An arginine on a helix of the target, a bacterial CoA-binding domain-containing protein, meets the starting nanobody in several ways at once: through a hydrogen bond, a salt bridge and side-chain packing. The structures and outcomes described here all come from computation, and none has been checked by experiment.

Target sequence: MDLKEIMQYDNFVVAGDTLNEEKYAYKIKHELIDNGYKVYSVGKELKSLNDIEEEVDILDLCINPPAGLKLLKENKKKFKGVIIQPGAGSEEITKFLDENNYNYMDGCLLVGIRLYPKNVTKMYKK

Starting nanobody: QVQLQESGGGLVQAGGSLRLSCAASAADVKFAYMGWYRQAPGKERAAAAAAGRGGRNEAADSVKGRFTISRDNAKNTVYLQMNSLKPEDTAVYYCAAYVAGEGDKEYWGQGTQVTVSS

In silico complex, binder last:
């Protein structure tokens, strides 16, 4: 699974501090919204991945590894893939993802948003 | 306080090649990503390519196959090899780098001009 493939999906979950403007989870959430993606936020806003009633596609782990692992172990949603932001991963997380047959990658979702824009027309409005 | 310095820009004929370099002032900073953006006259800045520490390289569709990004982690330097240049590649090319961890930070260089003549 690579960034270009991930950016073909529409429904994203950002796990992290999406309320603090100094955090990358906040920036990722808002750049996703600005580029026409549907975003759910877990951590500071929603408490659990299971609180999302709608279908989801991609989970962005942008939270400390122990908290991310806890979210994954509690999760009952079916994700098409997981992207692990720099600093959000651990051997325990990758072991869990492997054992549960997740598609995942280490990467930065902002790079994907900026390199593989879903809608070129929105780039020209800025 | 990290500074990024681009070099290698200039004037080149269409079909030609250039190699851009971007060095970080602090060799001990571990960037999660380093990359290149470009801004053509009258257009918004757009991402061209990015390189992760683990060798994961990404490139925009408009330059894929022509531009190759590479990275020297020991020197905290990222390179952009630009081949088969076209007039539409004319732009100011900016280096950017991302540090994850204690307070996420993104750093930008001042830019280097690339001009591709017909």
């Amino acid at each position: 699974m690579d960034l270009k493939e991930i950016m073909q999906y529409d429904n994203f979950v950002v796990a992290g501090d999406t309320l603090n403007e100094e955090k990358y989870a906040y920036k990722i959430k808002h750049e996703l919204i600005d580029n026409g993606y549907k975003v759910y936020s877990v951590g500071k806003e929603l408490k659990s991945l299971n609180d999302i009633e709608e279908e989801v596609d991609i989970l962005d782990l942008c939270i400390n590894p122990p908290a991310g692992l806890k979210l994954l172990k509690e999760n009952k949603k079916k994700f098409k893939g997981v992207i692990i932001q720099p600093g959000a991963g651990s051997e325990e997380i990758t072991k869990f993802l492997d054992e549960n047959n997740y598609n995942y990658m280490d990467g930065c979702l902002l790079v994907g948003i900026r390199l593989y824009p879903k809608n070129v027309t929105k780039m020209y409005k800025k | 306080q990290v500074q990024l310095q681009e070099s290698g820009g200039g004037l080149v004929q269409a079909g030609g090649s250039l190699r851009l370099s971007c060095a970080a002032s602090a060799a001990d900073v571990k960037f999660a990503y380093m990359g290149w953006y470009r801004q053509a006259p009258g257009k918004e800045r757009a991402a061209a390519a990015a390189a992760g520490r683990g060798g994961r390289n990404e490139a925009a569709d408009s330059v894929k196959g022509r531009f190759t990004i590479s990275r020297d982690n020991a020197k905290n330097t990222v390179y952009l090899q630009m081949n088969s240049l076209k007039p539409e590649d004319t732009a100011v090319y900016y280096c950017a780098a991302y540090v994850a961890g204690e307070g996420d930070k993104e750093y930008w260089g001042q830019g280097t001009q690339v001009t591709v003549s017909s």

Residues are numbered sequentially along each chain, not by an antibody scheme. The arginine is target R114, and its partners are binder Y37 and A47 in the framework and E106 in CDR3. The binder's CDR2 lies against target L3, V111, L115 and Y116, while CDR3 reaches target Y24 and P86. Each mutant is made from and compared with the reference, the best design so far.

## Mutant 1: G52->L/Y98->M

What happens with G52->L/Y98->M, which adds a side chain in CDR2 and removes a ring in CDR3? The mutant ranks better and becomes the reference.

G52 has no stable partner, whereas L52 rests on target V111. M98 keeps the tyrosine's contact with target Y24 and trades target P86 for L110. The pose shifts: binder Y33 leaves target C108 and hydrogen-bonds to R114, binder E102 gains a salt bridge with target K23, and binder D104 loses its bond to the target Y24 backbone. Better nonpolar packing may explain the gain, but neither replacement can be credited alone.

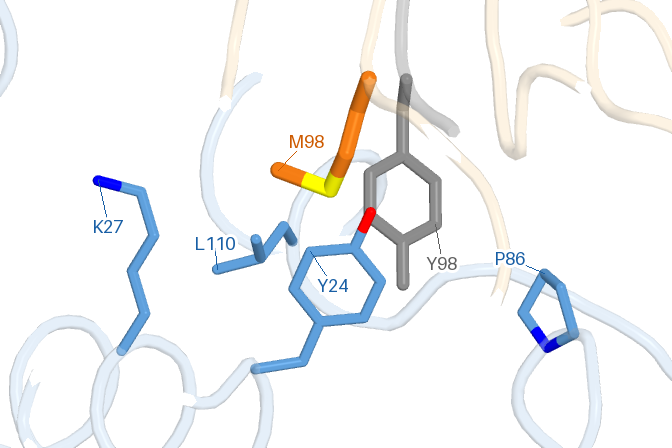
Y98->M beside target Y24, K27, P86 and L110, with the old side chain gray, the new one orange and the target's residues blue. Throughout, dashed lines are the polar contacts of just the one model drawn; the text follows the consensus of the predictions, so the two can differ.

## Mutant 2: R56->V/A59->I

How does CDR2 take the branched, nonpolar side chains of R56->V/A59->I? The ranking is about the same, and the reference stays.

R56 lies against target M105 and hydrogen-bonds to the D106 backbone, and valine does neither. Position 59 bonds to target Y116 through its own backbone, so isoleucine preserves that link. Binder L52 also picks up target G107. Either the arginine's contacts are worth little, or the other changes offset their loss.

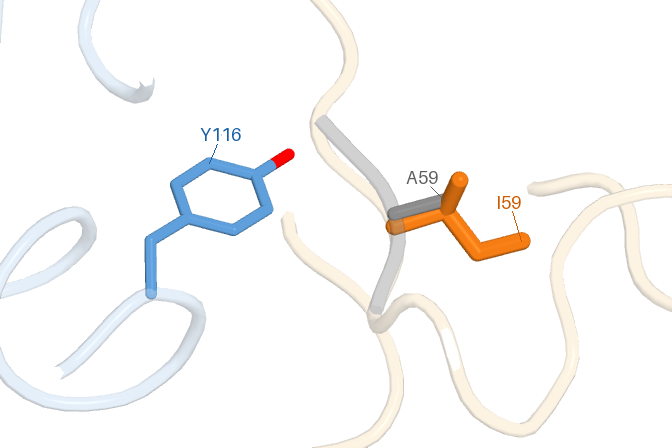
A59->I next to target Y116.

## Mutant 3: D104->E

Does lengthening a CDR3 acid by D104->E matter? The prediction comes out about level, so the replacement is not kept.

D104 touches target E22, putting like charges close together. E104 still touches that residue and adds a backbone-to-backbone hydrogen bond with it, while binder L52 gains target G107. The acid remains beside another acid, which may limit any benefit.

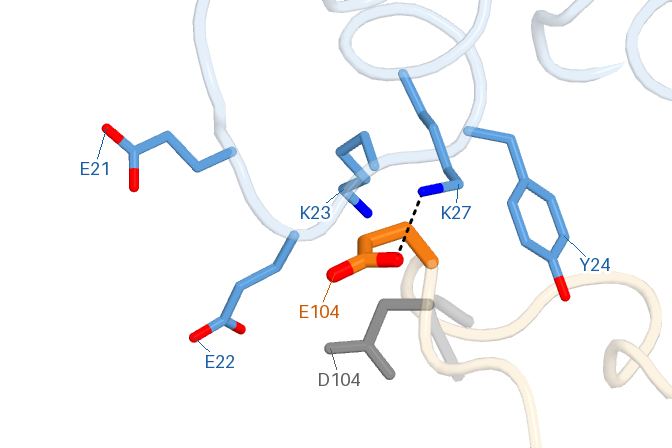
D104->E among target E21, E22, K23, Y24 and K27.

## Mutant 4: Y33->F

What follows when Y33->F removes a hydroxyl from CDR1? The mutant is predicted to bind more weakly and is set aside.

Both rings sit against target V111, but only tyrosine can hydrogen-bond to target R114. Since the packing survives, the missing bond is a likely cause.

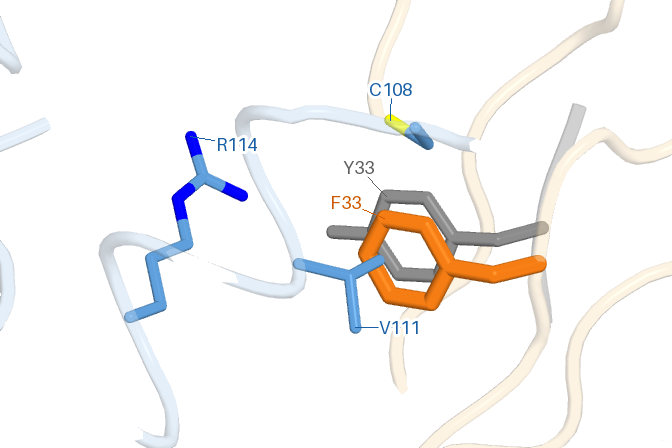
Y33->F with target C108, V111 and R114.

## Mutant 5: A50->G

How does A50->G, the removal of a methyl group in CDR2, fare? It ranks far worse, and alanine stays.

A50 nestles against target V111. With glycine, the calculation finds no reliable placement for the binder, so there are no new contacts to read. The methyl may fill a small space at the interface, and glycine's flexibility may also loosen the local backbone.

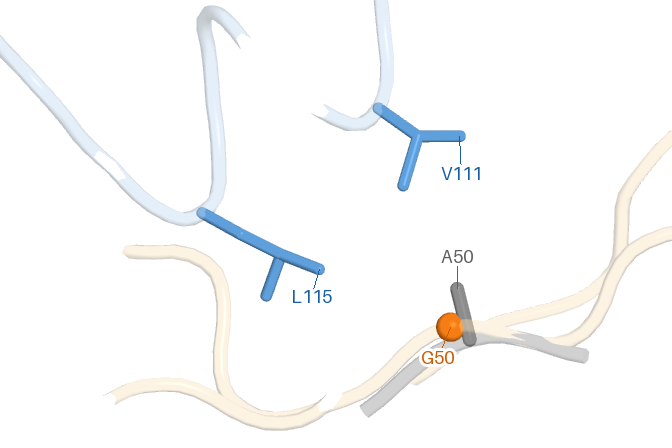
A50->G near target V111 and L115.

## Mutant 6: G54->S

What does a small polar side chain, G54->S, do in CDR2? It is favored by the calculation and is carried forward.

G54 has no lasting contact, and S54 only grazes target D106. The salt bridge between binder E102 and target K23 disappears. These contacts do not explain the improvement, though serine might steady the loop.

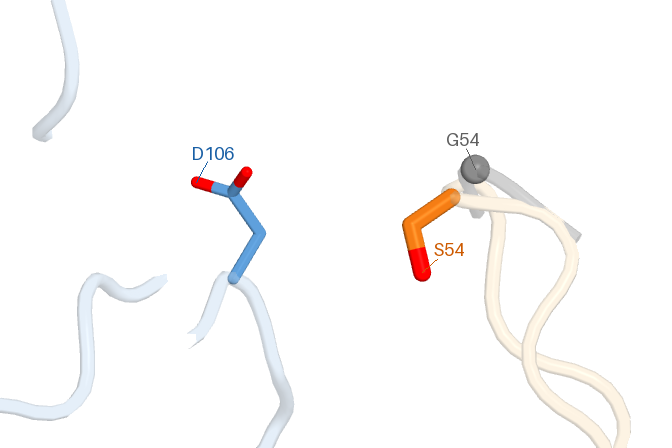
G54->S beside target D106.

## Mutant 7: E58->S/G103->L

What comes of E58->S/G103->L, which shortens a CDR2 side chain and adds one in CDR3? The mutant comes out far behind in the prediction and is dropped.

E58 stretches across target L3, V111, L115 and Y116 and hydrogen-bonds to Y116, while serine scarcely reaches this patch. G103 only brushes target K23 and Y24, whereas L103 settles on target I63 and G87. The pose shifts, and although binder D104 gains target K23, binder Y33 loses its bond to target R114 and binder L52 leaves target V111. The shortened residue, the displacement or both could be responsible.

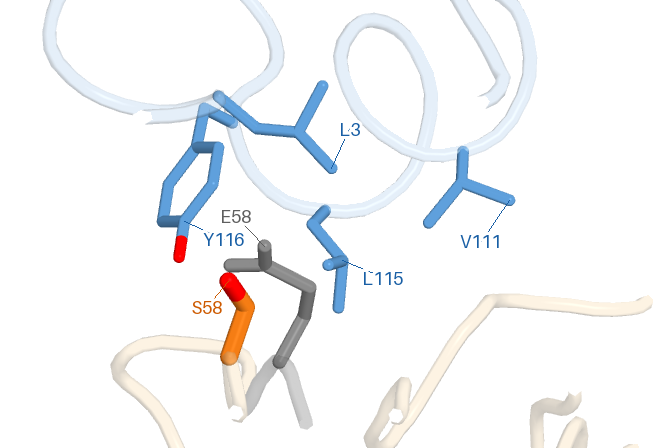
E58->S facing target L3, V111, L115 and Y116.

## Mutant 8: K105->P

Does a proline in CDR3, K105->P, change the picture? Predicted binding is essentially unchanged, and the reference keeps its lysine.

Neither residue holds a steady contact with the target. Binder E102 regains its salt bridge with target K23 and forms a backbone hydrogen bond with target Y24, a reminder that extra contacts need not improve the ranking.

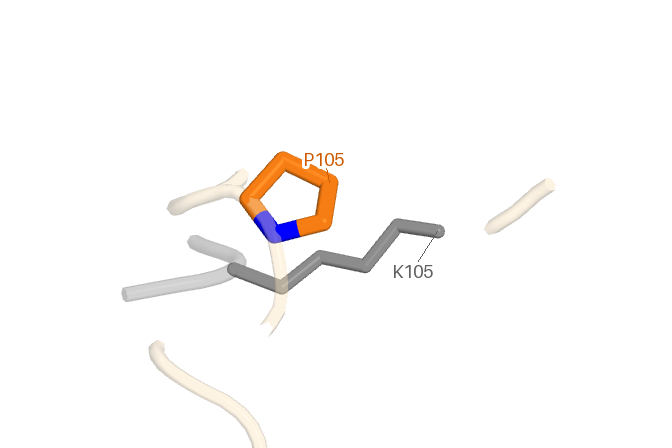
K105->P, with no target residue near enough to be drawn.

## Mutant 9: E58->D/M98->L

How do the chemically similar residues of E58->D/M98->L compare? They are disfavored by the calculation, and neither is kept.

Aspartate retains the charge but is a carbon shorter. It skims the target's L3, V111, L115 and Y116 patch and lacks the hydrogen bond to Y116. L98 holds target Y24 but gives up L110, and binder L52 loses target V111. Reach seems to matter at position 58, although the leucine may share the blame.

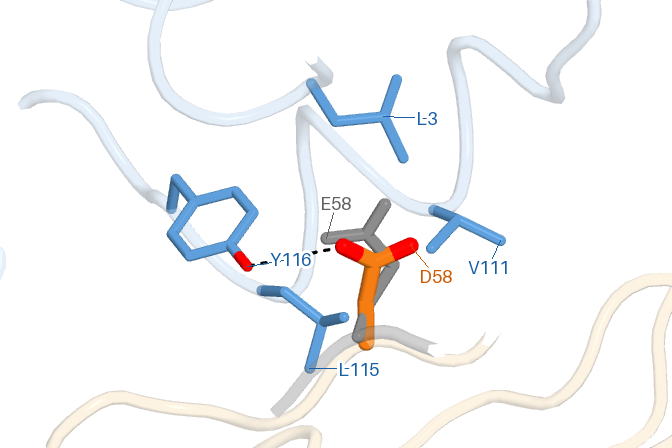
E58->D with target L3, V111, L115 and Y116.

## Mutant 10: A32->G

What is the effect of trimming CDR1 by A32->G? The mutant is predicted to bind more tightly and becomes the reference.

A32 presses on target P86, which glycine hardly touches. CDR3 takes over there, with binder A100 packing against the proline and binder G101 forming a backbone-to-backbone bond with it. Binder R56 bonds to the target D106 backbone, while binder L52 loses target V111. Removing the methyl plausibly lets the neighboring loops settle closer.

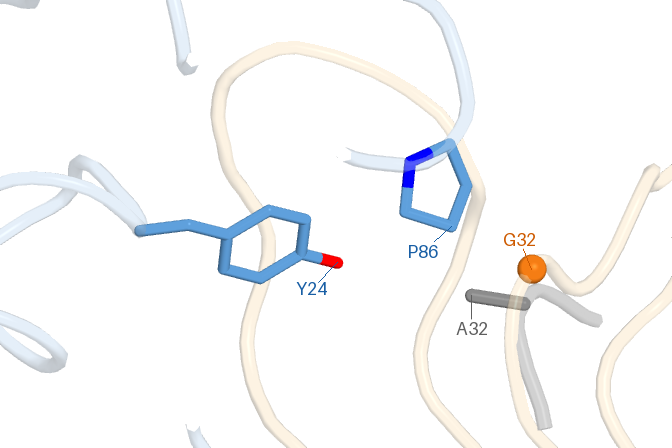
A32->G near target Y24 and P86.

## Mutant 11: Y33->F/K105->T

How does this reference respond to Y33->F/K105->T? The mutant ranks far worse and is discarded.

F33 contacts target V111, as tyrosine does. Unlike the lysine, T105 engages the target, bonding through its backbone to Y24, and binder D104 gains contacts with target E22 and Y24. These changes do not account for the drop, especially as Y33 shows no steady bond to target R114 in this reference. Still, phenylalanine also falls behind on its own, making it the likelier culprit.

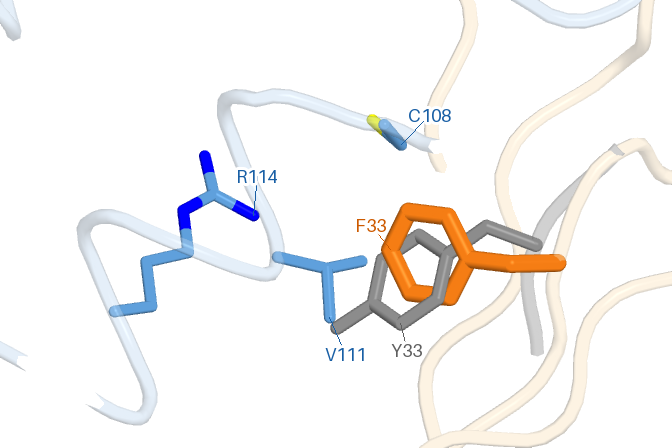
Y33->F alongside target C108, V111 and R114.

## Mutant 12: A100->L/D104->E

What happens when A100->L/D104->E enlarges two CDR3 side chains? The pair comes out ahead in the prediction, and both enter the reference.

L100 offers target P86 more nonpolar surface than alanine does. D104 only grazes target E22 and Y24, whereas E104 lies along K23 and Y24, forming a salt bridge with the lysine and a hydrogen bond to the tyrosine's backbone. The backbone of binder K105 also bonds to target Y24, and binder M98 moves from target L110 to C108. Binder G101 and E102 lose their links to target P86 and K23, respectively.

D104->E alone is neutral in an earlier reference, so the gain may come from the leucine, the combination or the glutamate's altered surroundings.

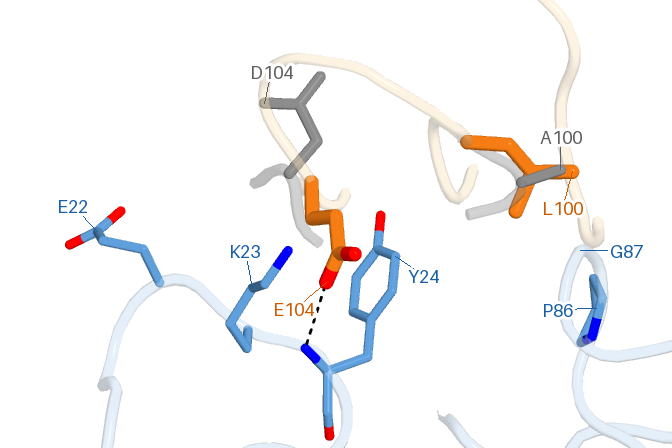
A100->L/D104->E with target E22, K23, Y24, P86 and G87.

## Mutant 13: V99->T

What does V99->T do by exchanging a methyl for a hydroxyl in CDR3? It is predicted to bind more weakly, so valine remains.

Both residues bond to target Y24 through the backbone. Threonine adds a further hydrogen bond to it, and binder M98 regains target L110, so the contacts alone do not explain the loss. The hydroxyl may cost more to strip of water than its bond repays, or valine may better support the loop.

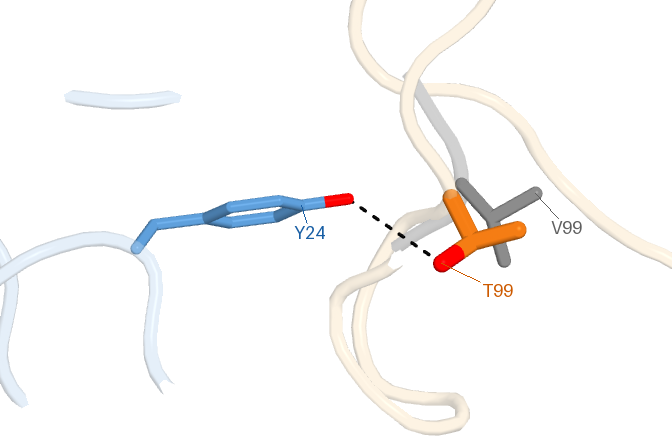
V99->T next to target Y24.

## Mutant 14: E58->I/E104->W

How does E58->I/E104->W, which swaps two acids for hydrophobic residues, fare? It is strongly disfavored by the calculation, and both glutamates stay.

I58 contacts target L3, L115 and Y116 but loses V111 and the hydrogen bond to Y116. W104 leans on target Y24, without the glutamate's bond to that backbone or its salt bridge to K23. Binder S54 gains target D106, but binder R56, A59 and V99 lose hydrogen bonds to the target. Nonpolar bulk apparently cannot make up for these polar links, though the two replacements cannot be judged separately.

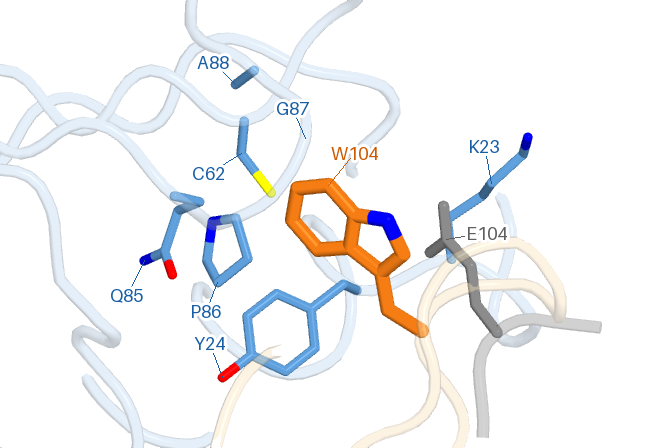
E104->W with nearby target residues, including K23, Y24, Q85 and P86.

## Mutant 15: G32->Q/A50->P

What results from G32->Q/A50->P, in CDR1 and CDR2? The mutant comes out far behind and is not carried forward.

In the reference, G32 just brushes target P86 and A50 sits on target V111. The mutant cannot be placed on the target with confidence. Glutamine might crowd its neighbors, and proline might distort the binder's backbone, but no contacts are available to tell these ideas apart.

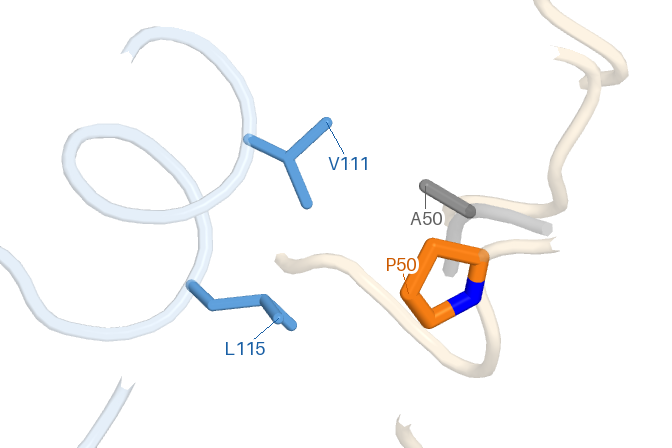
A50->P near target V111 and L115.

## Mutant 16: A50->S

What does adding a hydroxyl through A50->S do? The mutant is predicted to bind far more weakly, and the reference stands.

Serine still touches target V111. Farther away, binder E104 loses its packing and salt bridge with target K23, and binder M98 moves from target C108 back to L110. A polar group probably sits poorly on this nonpolar spot. Together with the glycine and proline mutants, this suggests a need for a small nonpolar side chain on an ordinary backbone.

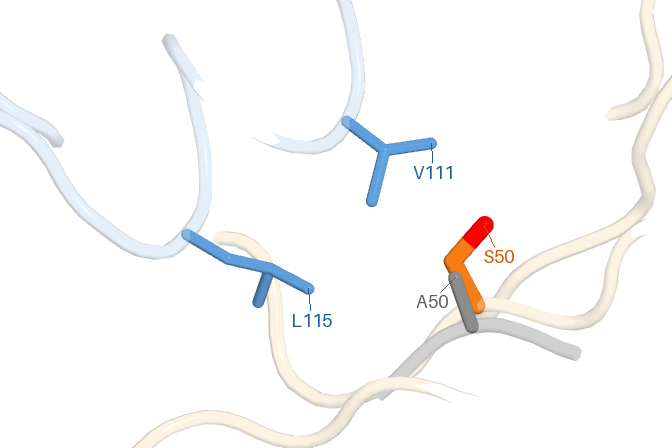
A50->S beside target V111 and L115.

## The best design and what the target wants

Mutant 12 is the best design overall. It carries A32->G/G52->L/G54->S/Y98->M/A100->L/D104->E, ranks far better than the start and has a confidently predicted interface.

Final sequence: QVQLQESGGGLVQAGGSLRLSCAASAADVKFGYMGWYRQAPGKERAAAAAALRSGRNEAADSVKGRFTISRDNAKNTVYLQMNSLKPEDTAVYYCAAMVLGEGEKEYWGQGTQVTVSS

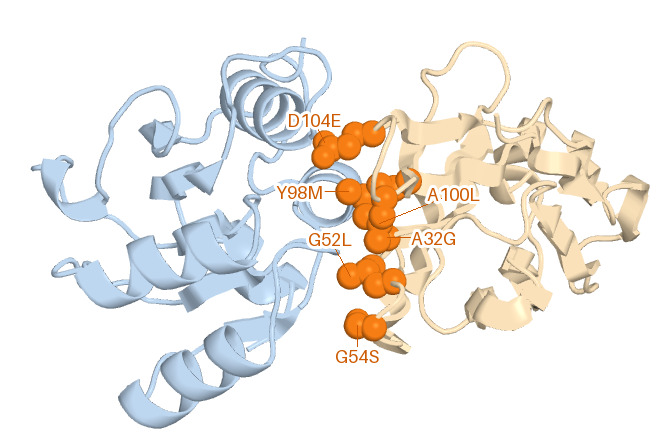
The whole final complex, with the target pale blue, the binder pale orange and the side chains that differ from the start as orange spheres.

The predictions favor a binder that covers target V111 closely, with alanine at 50, tyrosine at 33 and glutamate at 58, joined in the best design by leucine at 52. The tyrosine and glutamate combine packing with hydrogen bonds, to target R114 and Y116 respectively. Binder Y37, A47 and E106 also surround target R114, and binder D61 pairs with target K4, though no mutant tests these positions.

Around target K23, Y24 and P86, the predictions favor glycine at binder position 32 and valine at 99, along with methionine at 98, leucine at 100 and a glutamate at 104 that reaches the lysine. The last three are supported only as parts of paired replacements. Serine is favored at 54, for no clear structural reason.

The calculations argue against removing the hydroxyl at 33, adding one at 50 or 99, or otherwise replacing the alanine at 50. Every mutant that shortens the glutamate at 58 or makes it nonpolar also ranks worse, although each carries a second replacement.